User: What is the target?

Model: A hemerythrin domain-containing protein from Burkholderiales, or possibly one domain of it. Its binding site lies almost entirely on helices.

User: The target sequence is: MTGHHPIPTQSEPADENPVDLDVPLAGFSQCHVGILSQLQAFEQLPVLQAAAAQACTVAHHTLDLFKFSVVGHHADEENELFPAVLRSATPGPEAQRVQSLVERLTAEHRMIESCWKKLAPAVKAAAQSLPGDLDPAAVHDLVQRYTAHALFEEQEFLPLAQTILARNGNHLDKLAQSLNLRPAPHGVRPV

The starting minibinder, 65 residues long, is: MSDSEEKRRLLRMLIRMLKYDVRLLKGAEAIMGADSEAARAIRRRIRFLRRLIRELKKEIDDEES

How do they meet?

Model: Every structure and binding effect here is a computational prediction, not a measurement. On the binder's first helix, Arg9, Arg16 and Arg23 form salt bridges with the target's Glu80, Asp76 and Asp64, while Leu10, Met13, Tyr20 and Ile31 add packing. On its second, Phe48 and Leu52 rest against target Lys174. This design is the first incumbent, the best so far, on which each new design is built.

User: Do L10D and L52D leave binding intact?

Model: No, they are predicted to impair it. Binder Asp10 only grazes the target's His171 and Leu172, where leucine packed, Asp52 loses hold of target Lys174, and the pose shifts. Short, charged side chains probably replace these nonpolar surfaces poorly.

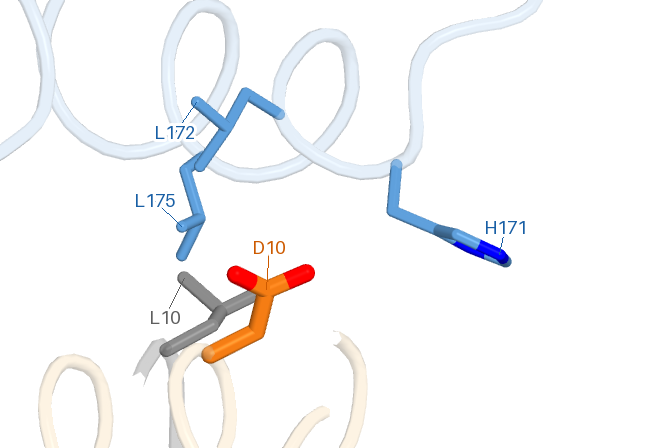
L10D near target His171, Leu172 and Leu175, with the old side chain gray, the new one orange and target residues blue. These views use one predicted model apiece and draw its polar contacts as dashes; the text follows the consensus of the predictions, so the two can differ.

User: Gain, loss or no change from K7R and G27R?

Model: A large predicted loss, with no reliable pose. Binder Lys7 and Gly27 only brushed the target's His171 and His61, respectively. Arginine may be too bulky where glycine sat, but either substitution could be responsible.

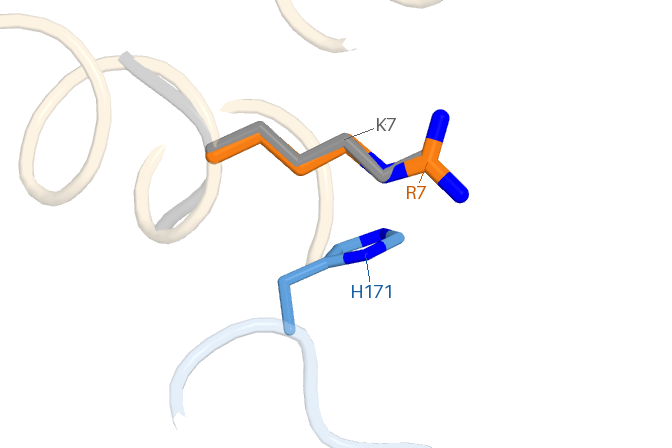
K7R near target His171, overlaid on the incumbent's pose.

User: Should the L14D, E59Q variant bind worse than the incumbent?

Model: Yes, far worse in the prediction, which finds no convincing placement. Binder Leu14 lay at the edge of target Leu175, and Glu59 hydrogen-bonded to target His171. A charge in nonpolar surroundings is a plausible cause, though not an isolated one.

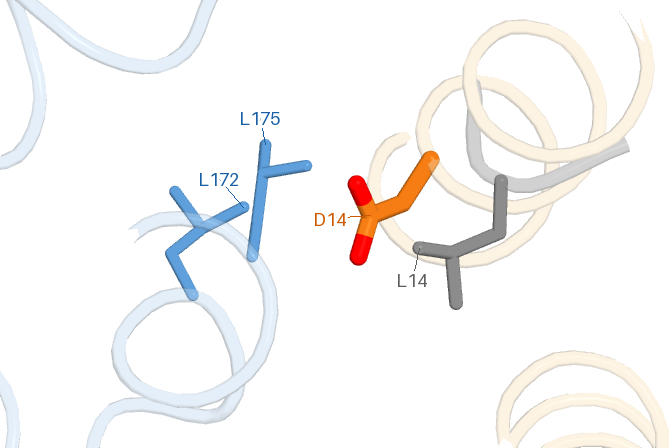
L14D near target Leu172 and Leu175, overlaid on the incumbent's pose.

User: Is the design with L10V, G27S and L52Y a stronger or weaker binder?

Model: Weaker, as modelled. Binder Ser27 gains a hydrogen bond to target His61, and Tyr52 one to the backbone of target His171. The smaller Val10, however, keeps target Leu172 and loses His171. New hydrogen bonds need not outweigh lost packing.

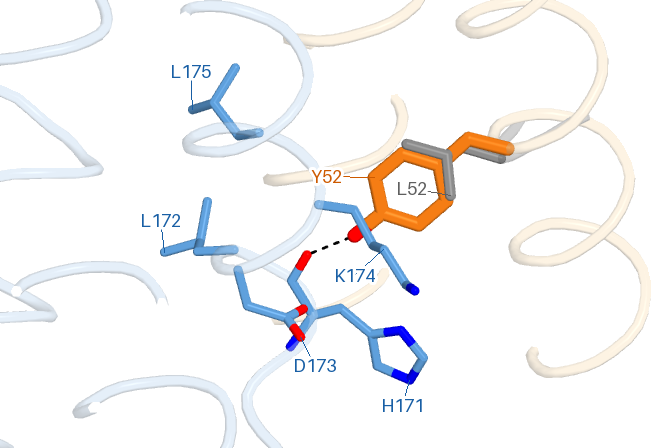
L52Y beside target residues His171 through Leu175.

User: Does binding survive D3E, M13L and L52M?

Model: Yes, it is predicted to be essentially untouched, so the incumbent stays. Binder position 3 has no lasting contact either way. Leu13 covers the target's Asp76, Glu80 and Leu175 as methionine did, and Met52 still meets target Lys174.

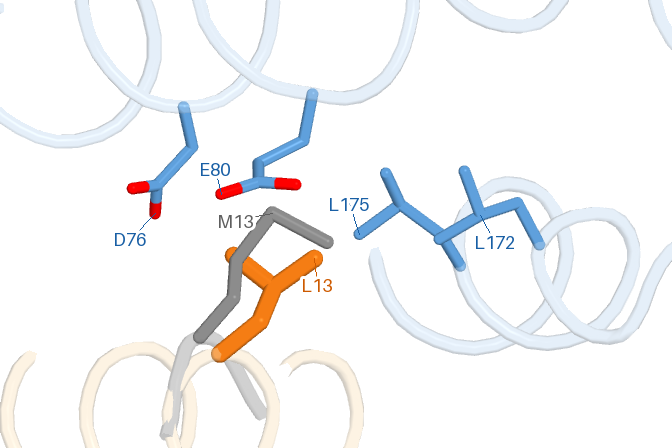
M13L among target Asp76, Glu80, Leu172 and Leu175.

User: What about S4L with M13L: gain, loss or no change?

Model: No computed change. Binder position 4 stays off the target, and Leu13 again keeps methionine's partners. Binder Tyr20 gains a hydrogen bond to target Asp76, while Glu59 loses its bond to target His171.

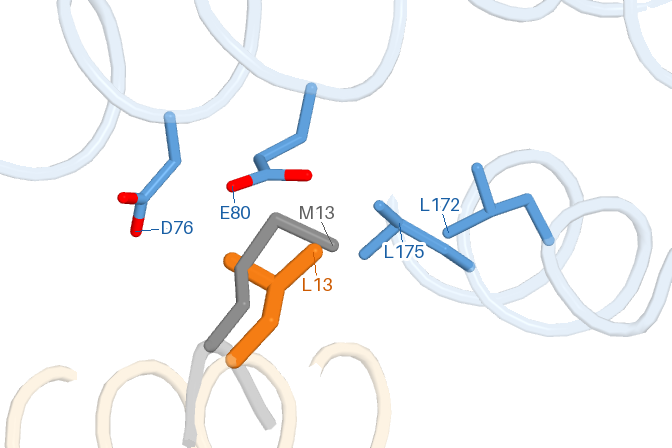
M13L with target Asp76, Glu80, Leu172 and Leu175.

User: Would R16Y, I31N and L52E bind worse than the incumbent?

Model: Yes, far worse by prediction, and no dependable pose emerges. The binder gives up Arg16's salt bridge to target Asp76 and puts polar groups where Ile31 packed against target Val58 and His61 and Leu52 against target Lys174. Any of these could matter.

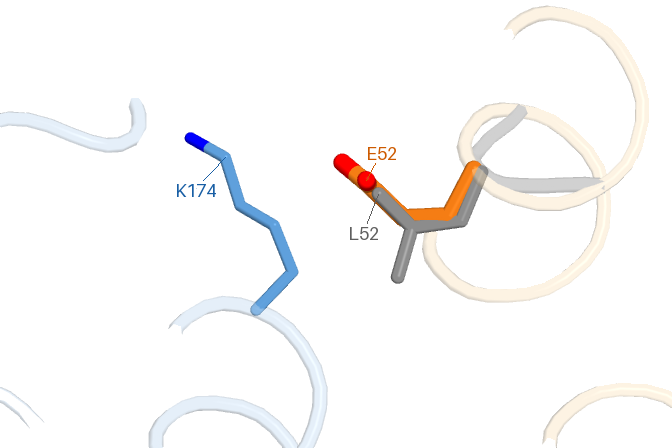
L52E near target Lys174, overlaid on the incumbent's pose.

User: Stronger or weaker with L24I and I31L?

Model: Predicted weaker. Binder Ile24 now packs against target Leu65, and Leu31 adds target Thr57 to Val58 and His61. These extra contacts do not explain the decline.

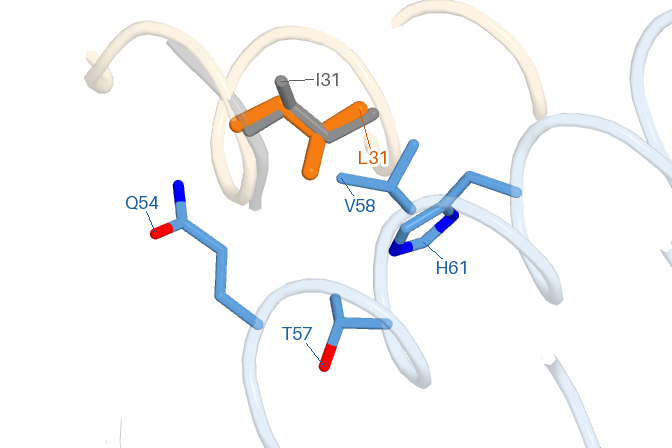
I31L beside target Gln54, Thr57, Val58 and His61.

User: Do M13E, F48L and L56T leave binding intact?

Model: No, predicted binding suffers badly, with no trustworthy pose. Binder Glu13 would face the target's acidic Asp76 and Glu80, so repulsion is a likely contributor. The binder also loses Phe48's ring against target Lys174 and Ser178, and shortens Leu56 near target His171.

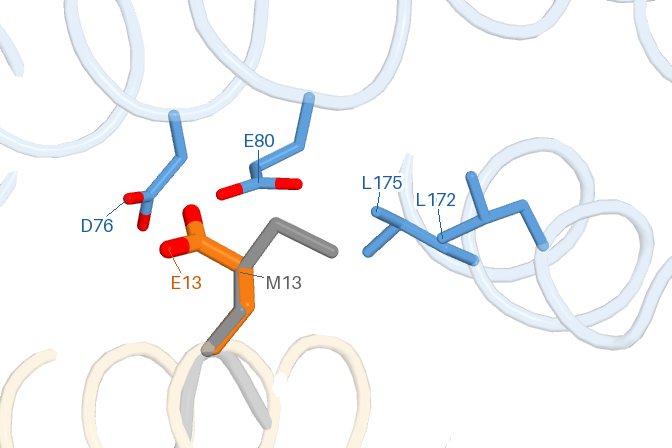
M13E near target Asp76, Glu80, Leu172 and Leu175, overlaid on the incumbent's pose.

User: Gain, loss or no change from K7S and L10F?

Model: A predicted gain, and both carry forward in a new incumbent. Binder Phe10 keeps the target's His171 and Leu172 and also reaches Ala84 and Leu175, while Ser7, like lysine, only skims His171. Binder Glu55 gains a salt bridge to target Lys174. The ring plausibly fills this largely nonpolar patch better, although it is not tested alone.

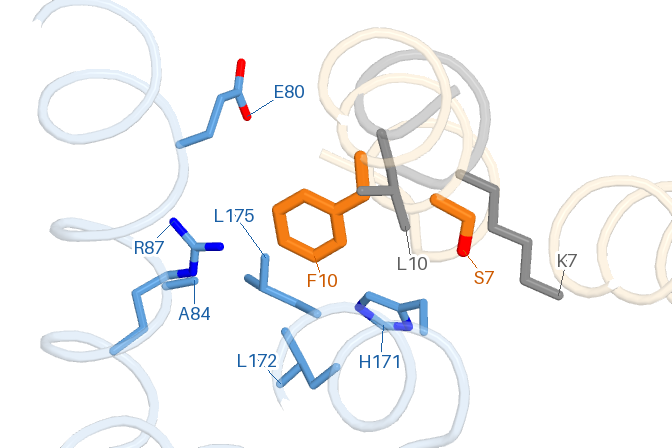
L10F and K7S with target Glu80, Ala84, Arg87, His171, Leu172 and Leu175.

User: Should S7A, D21K and E55M bind worse than this incumbent?

Model: Yes, far worse in the prediction, with no settled pose. Binder Met55 cannot keep the salt bridge to target Lys174. Ser7 made little contact and Asp21 none that lasted, though reversing its charge could matter indirectly.

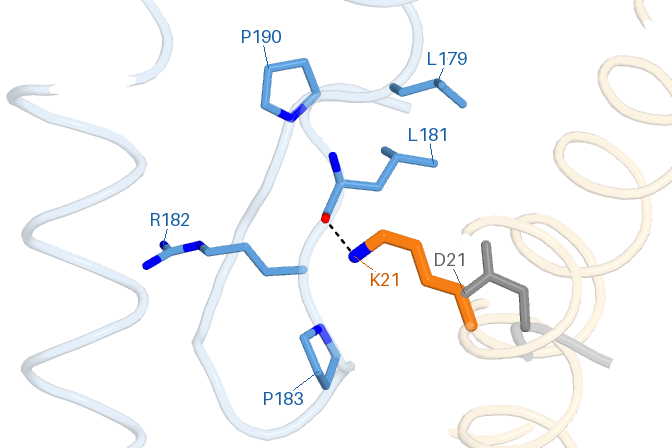
D21K with target Leu179, Leu181, Arg182, Pro183 and Pro190.

User: Is the Y20R, R23Q, F48W design stronger or weaker?

Model: Neither; it is modelled about on par and is not kept. Binder Arg20 gains a salt bridge to target Asp76, but Gln23 reduces the bridge with target Asp64 to a hydrogen bond. Trp48 meets target Ser178 instead of Gln177 and Leu181, where Phe48 sits in this incumbent. Gains and losses may cancel.

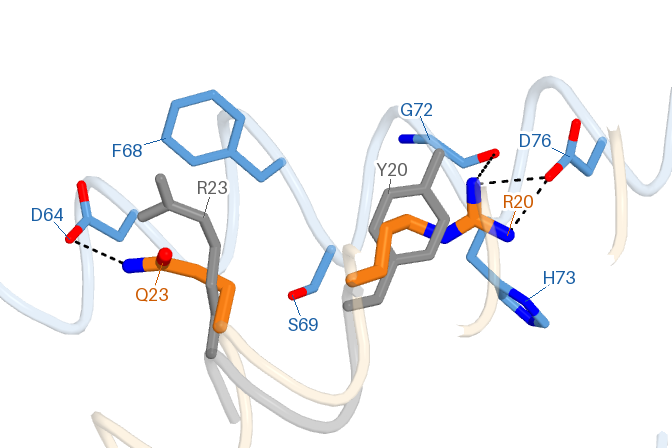
Y20R and R23Q with target Asp64, Phe68, Ser69, Gly72, His73 and Asp76.

User: Is binding preserved with R45Q and L52M?

Model: No, it is predicted to fall sharply. Binder Arg45 packed on target Leu181 and hydrogen-bonded to its backbone, and Leu52 lay against target Gln177 and Ser178. Neither replacement holds a contact, the pose moves, and binder Glu55 parts from target Lys174. Both residues may help seat the second helix.

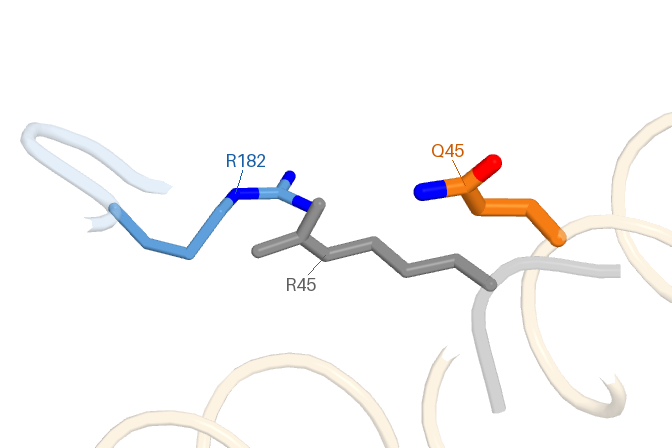
R45Q near target Arg182, with the old binder overlaid on the new pose.

User: Gain, loss or no change from M13A, Y20L and R45E?

Model: A large computed loss, without a credible pose. The binder shrinks Met13 against target Asp76, Glu80 and Leu175, removes Tyr20's ring from target Phe68, Gly72 and His73, and reverses Arg45's charge beside target Leu181. The blame cannot be apportioned.

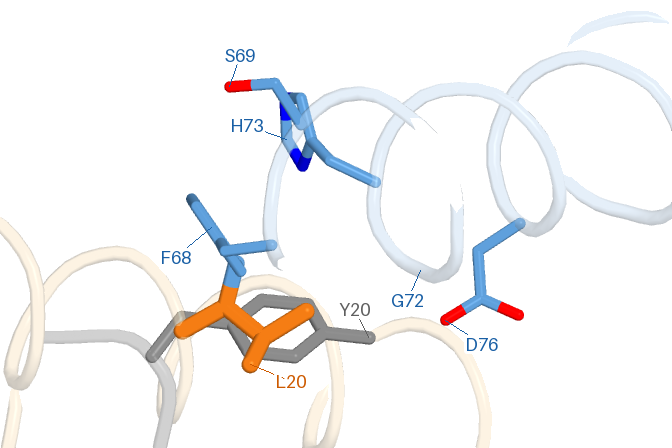
Y20L with target Phe68, Ser69, Gly72, His73 and Asp76.

User: Should E6Q with F48W bind worse than the incumbent?

Model: No, it is expected to bind about the same, and the incumbent stays. Binder Trp48 keeps the target's Gln177 and Leu181. Gln6 loses the salt bridge to target Arg87 and the hydrogen bond to target His171, but binder Ser7 now bonds to that histidine, perhaps compensating.

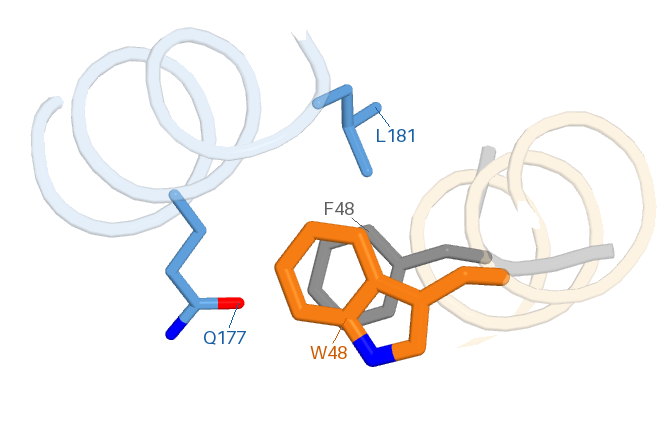
F48W beside target Gln177 and Leu181.

User: Do Y20R, L24I and A34P make a stronger or weaker binder?

Model: Stronger, by prediction, and all three enter the new incumbent. Binder Arg20 trades tyrosine's packing on target Phe68 and His73 for contact with Ser69 and a salt bridge to Asp76. Ile24 settles against target Leu65 and Ser69, and Ser7 hydrogen-bonds to target His171. Pro34, away from the target, might stiffen the binder's loop. Y20R and L24I brought no gain in other combinations, so no single substitution earns the credit.

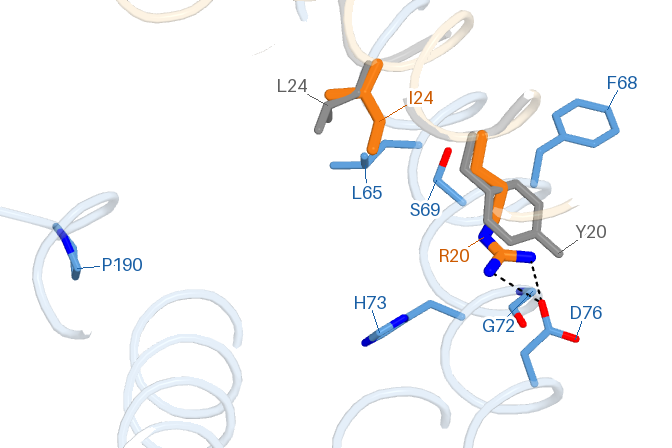
Y20R and L24I with target Leu65, Phe68, Ser69, Gly72, His73, Asp76 and Pro190.

User: Do M13L and L52M leave this incumbent's binding intact?

Model: No, they are predicted to impair it severely. Binder Leu13 retains target Asp76 and Glu80, but Met52 loses target Gln177. The pose shifts, breaking the salt bridges from binder Glu6 to target Arg87 and binder Glu55 to target Lys174. This pair was tolerated in the starting design, so its effect seems to depend on the surrounding interface.

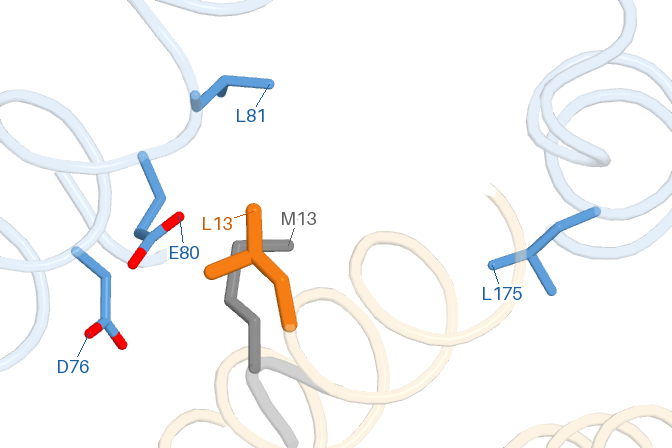
M13L with target Asp76, Glu80, Leu81 and Leu175.

User: Gain, loss or no change from E29V and D61A?

Model: A large predicted loss. Neither binder position holds a target contact before or after, yet the pose changes: binder Glu6 leaves target Arg87, Met13 leaves Asp76, and Ile31 leaves Val58. The local contacts do not explain why.

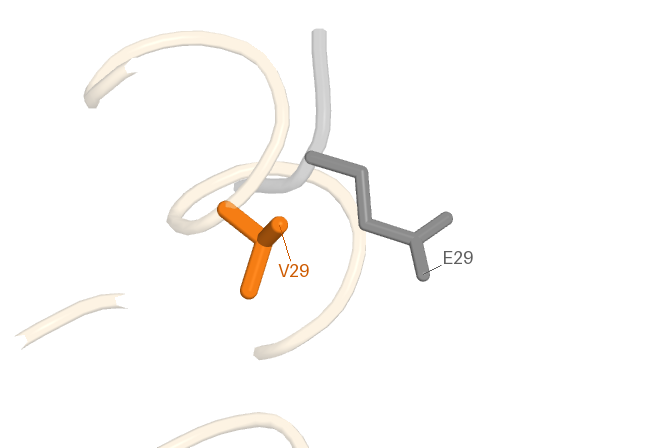
E29V, with no target residue close enough to be drawn.

User: Which design is best overall?

Model: The one carrying K7S, L10F, Y20R, L24I and A34P. It is predicted to bind far better than the start, with a confidently modelled interface.

Its sequence is: MSDSEESRRFLRMLIRMLKRDVRILKGAEAIMGPDSEAARAIRRRIRFLRRLIRELKKEIDDEES

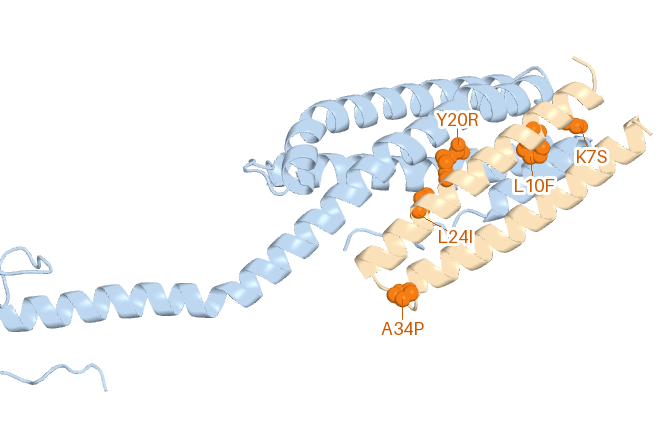
The whole final complex, with the target pale blue, the binder pale orange and side chains that differ from the start as orange spheres.

User: What does this target want from a binder?

Model: The predictions favor arginines along the first helix, at 9, 16, 20 and 23, facing the target's acidic Glu80, Asp76 and Asp64. Packing comes from an aromatic residue at binder position 10 near target Leu175, methionine at 13, and isoleucines at 24 and 31 against target Leu65 and Val58. Binder Glu6 and Ser7 engage target His171, though Glu6 appears replaceable.

On the second helix, they favor Arg45 and an aromatic residue at 48 against target Leu181, leucine at 52 against target Gln177 and Ser178, and glutamates at 55 and 59 pairing with target Lys174.

Since the substitutions come in groups, the warnings are inferences: avoid acids at binder positions 10, 13, 14 and 52, smaller side chains at 10, and bulk at 27. Even conservative swaps, or changes away from the interface, can unsettle the predicted pose.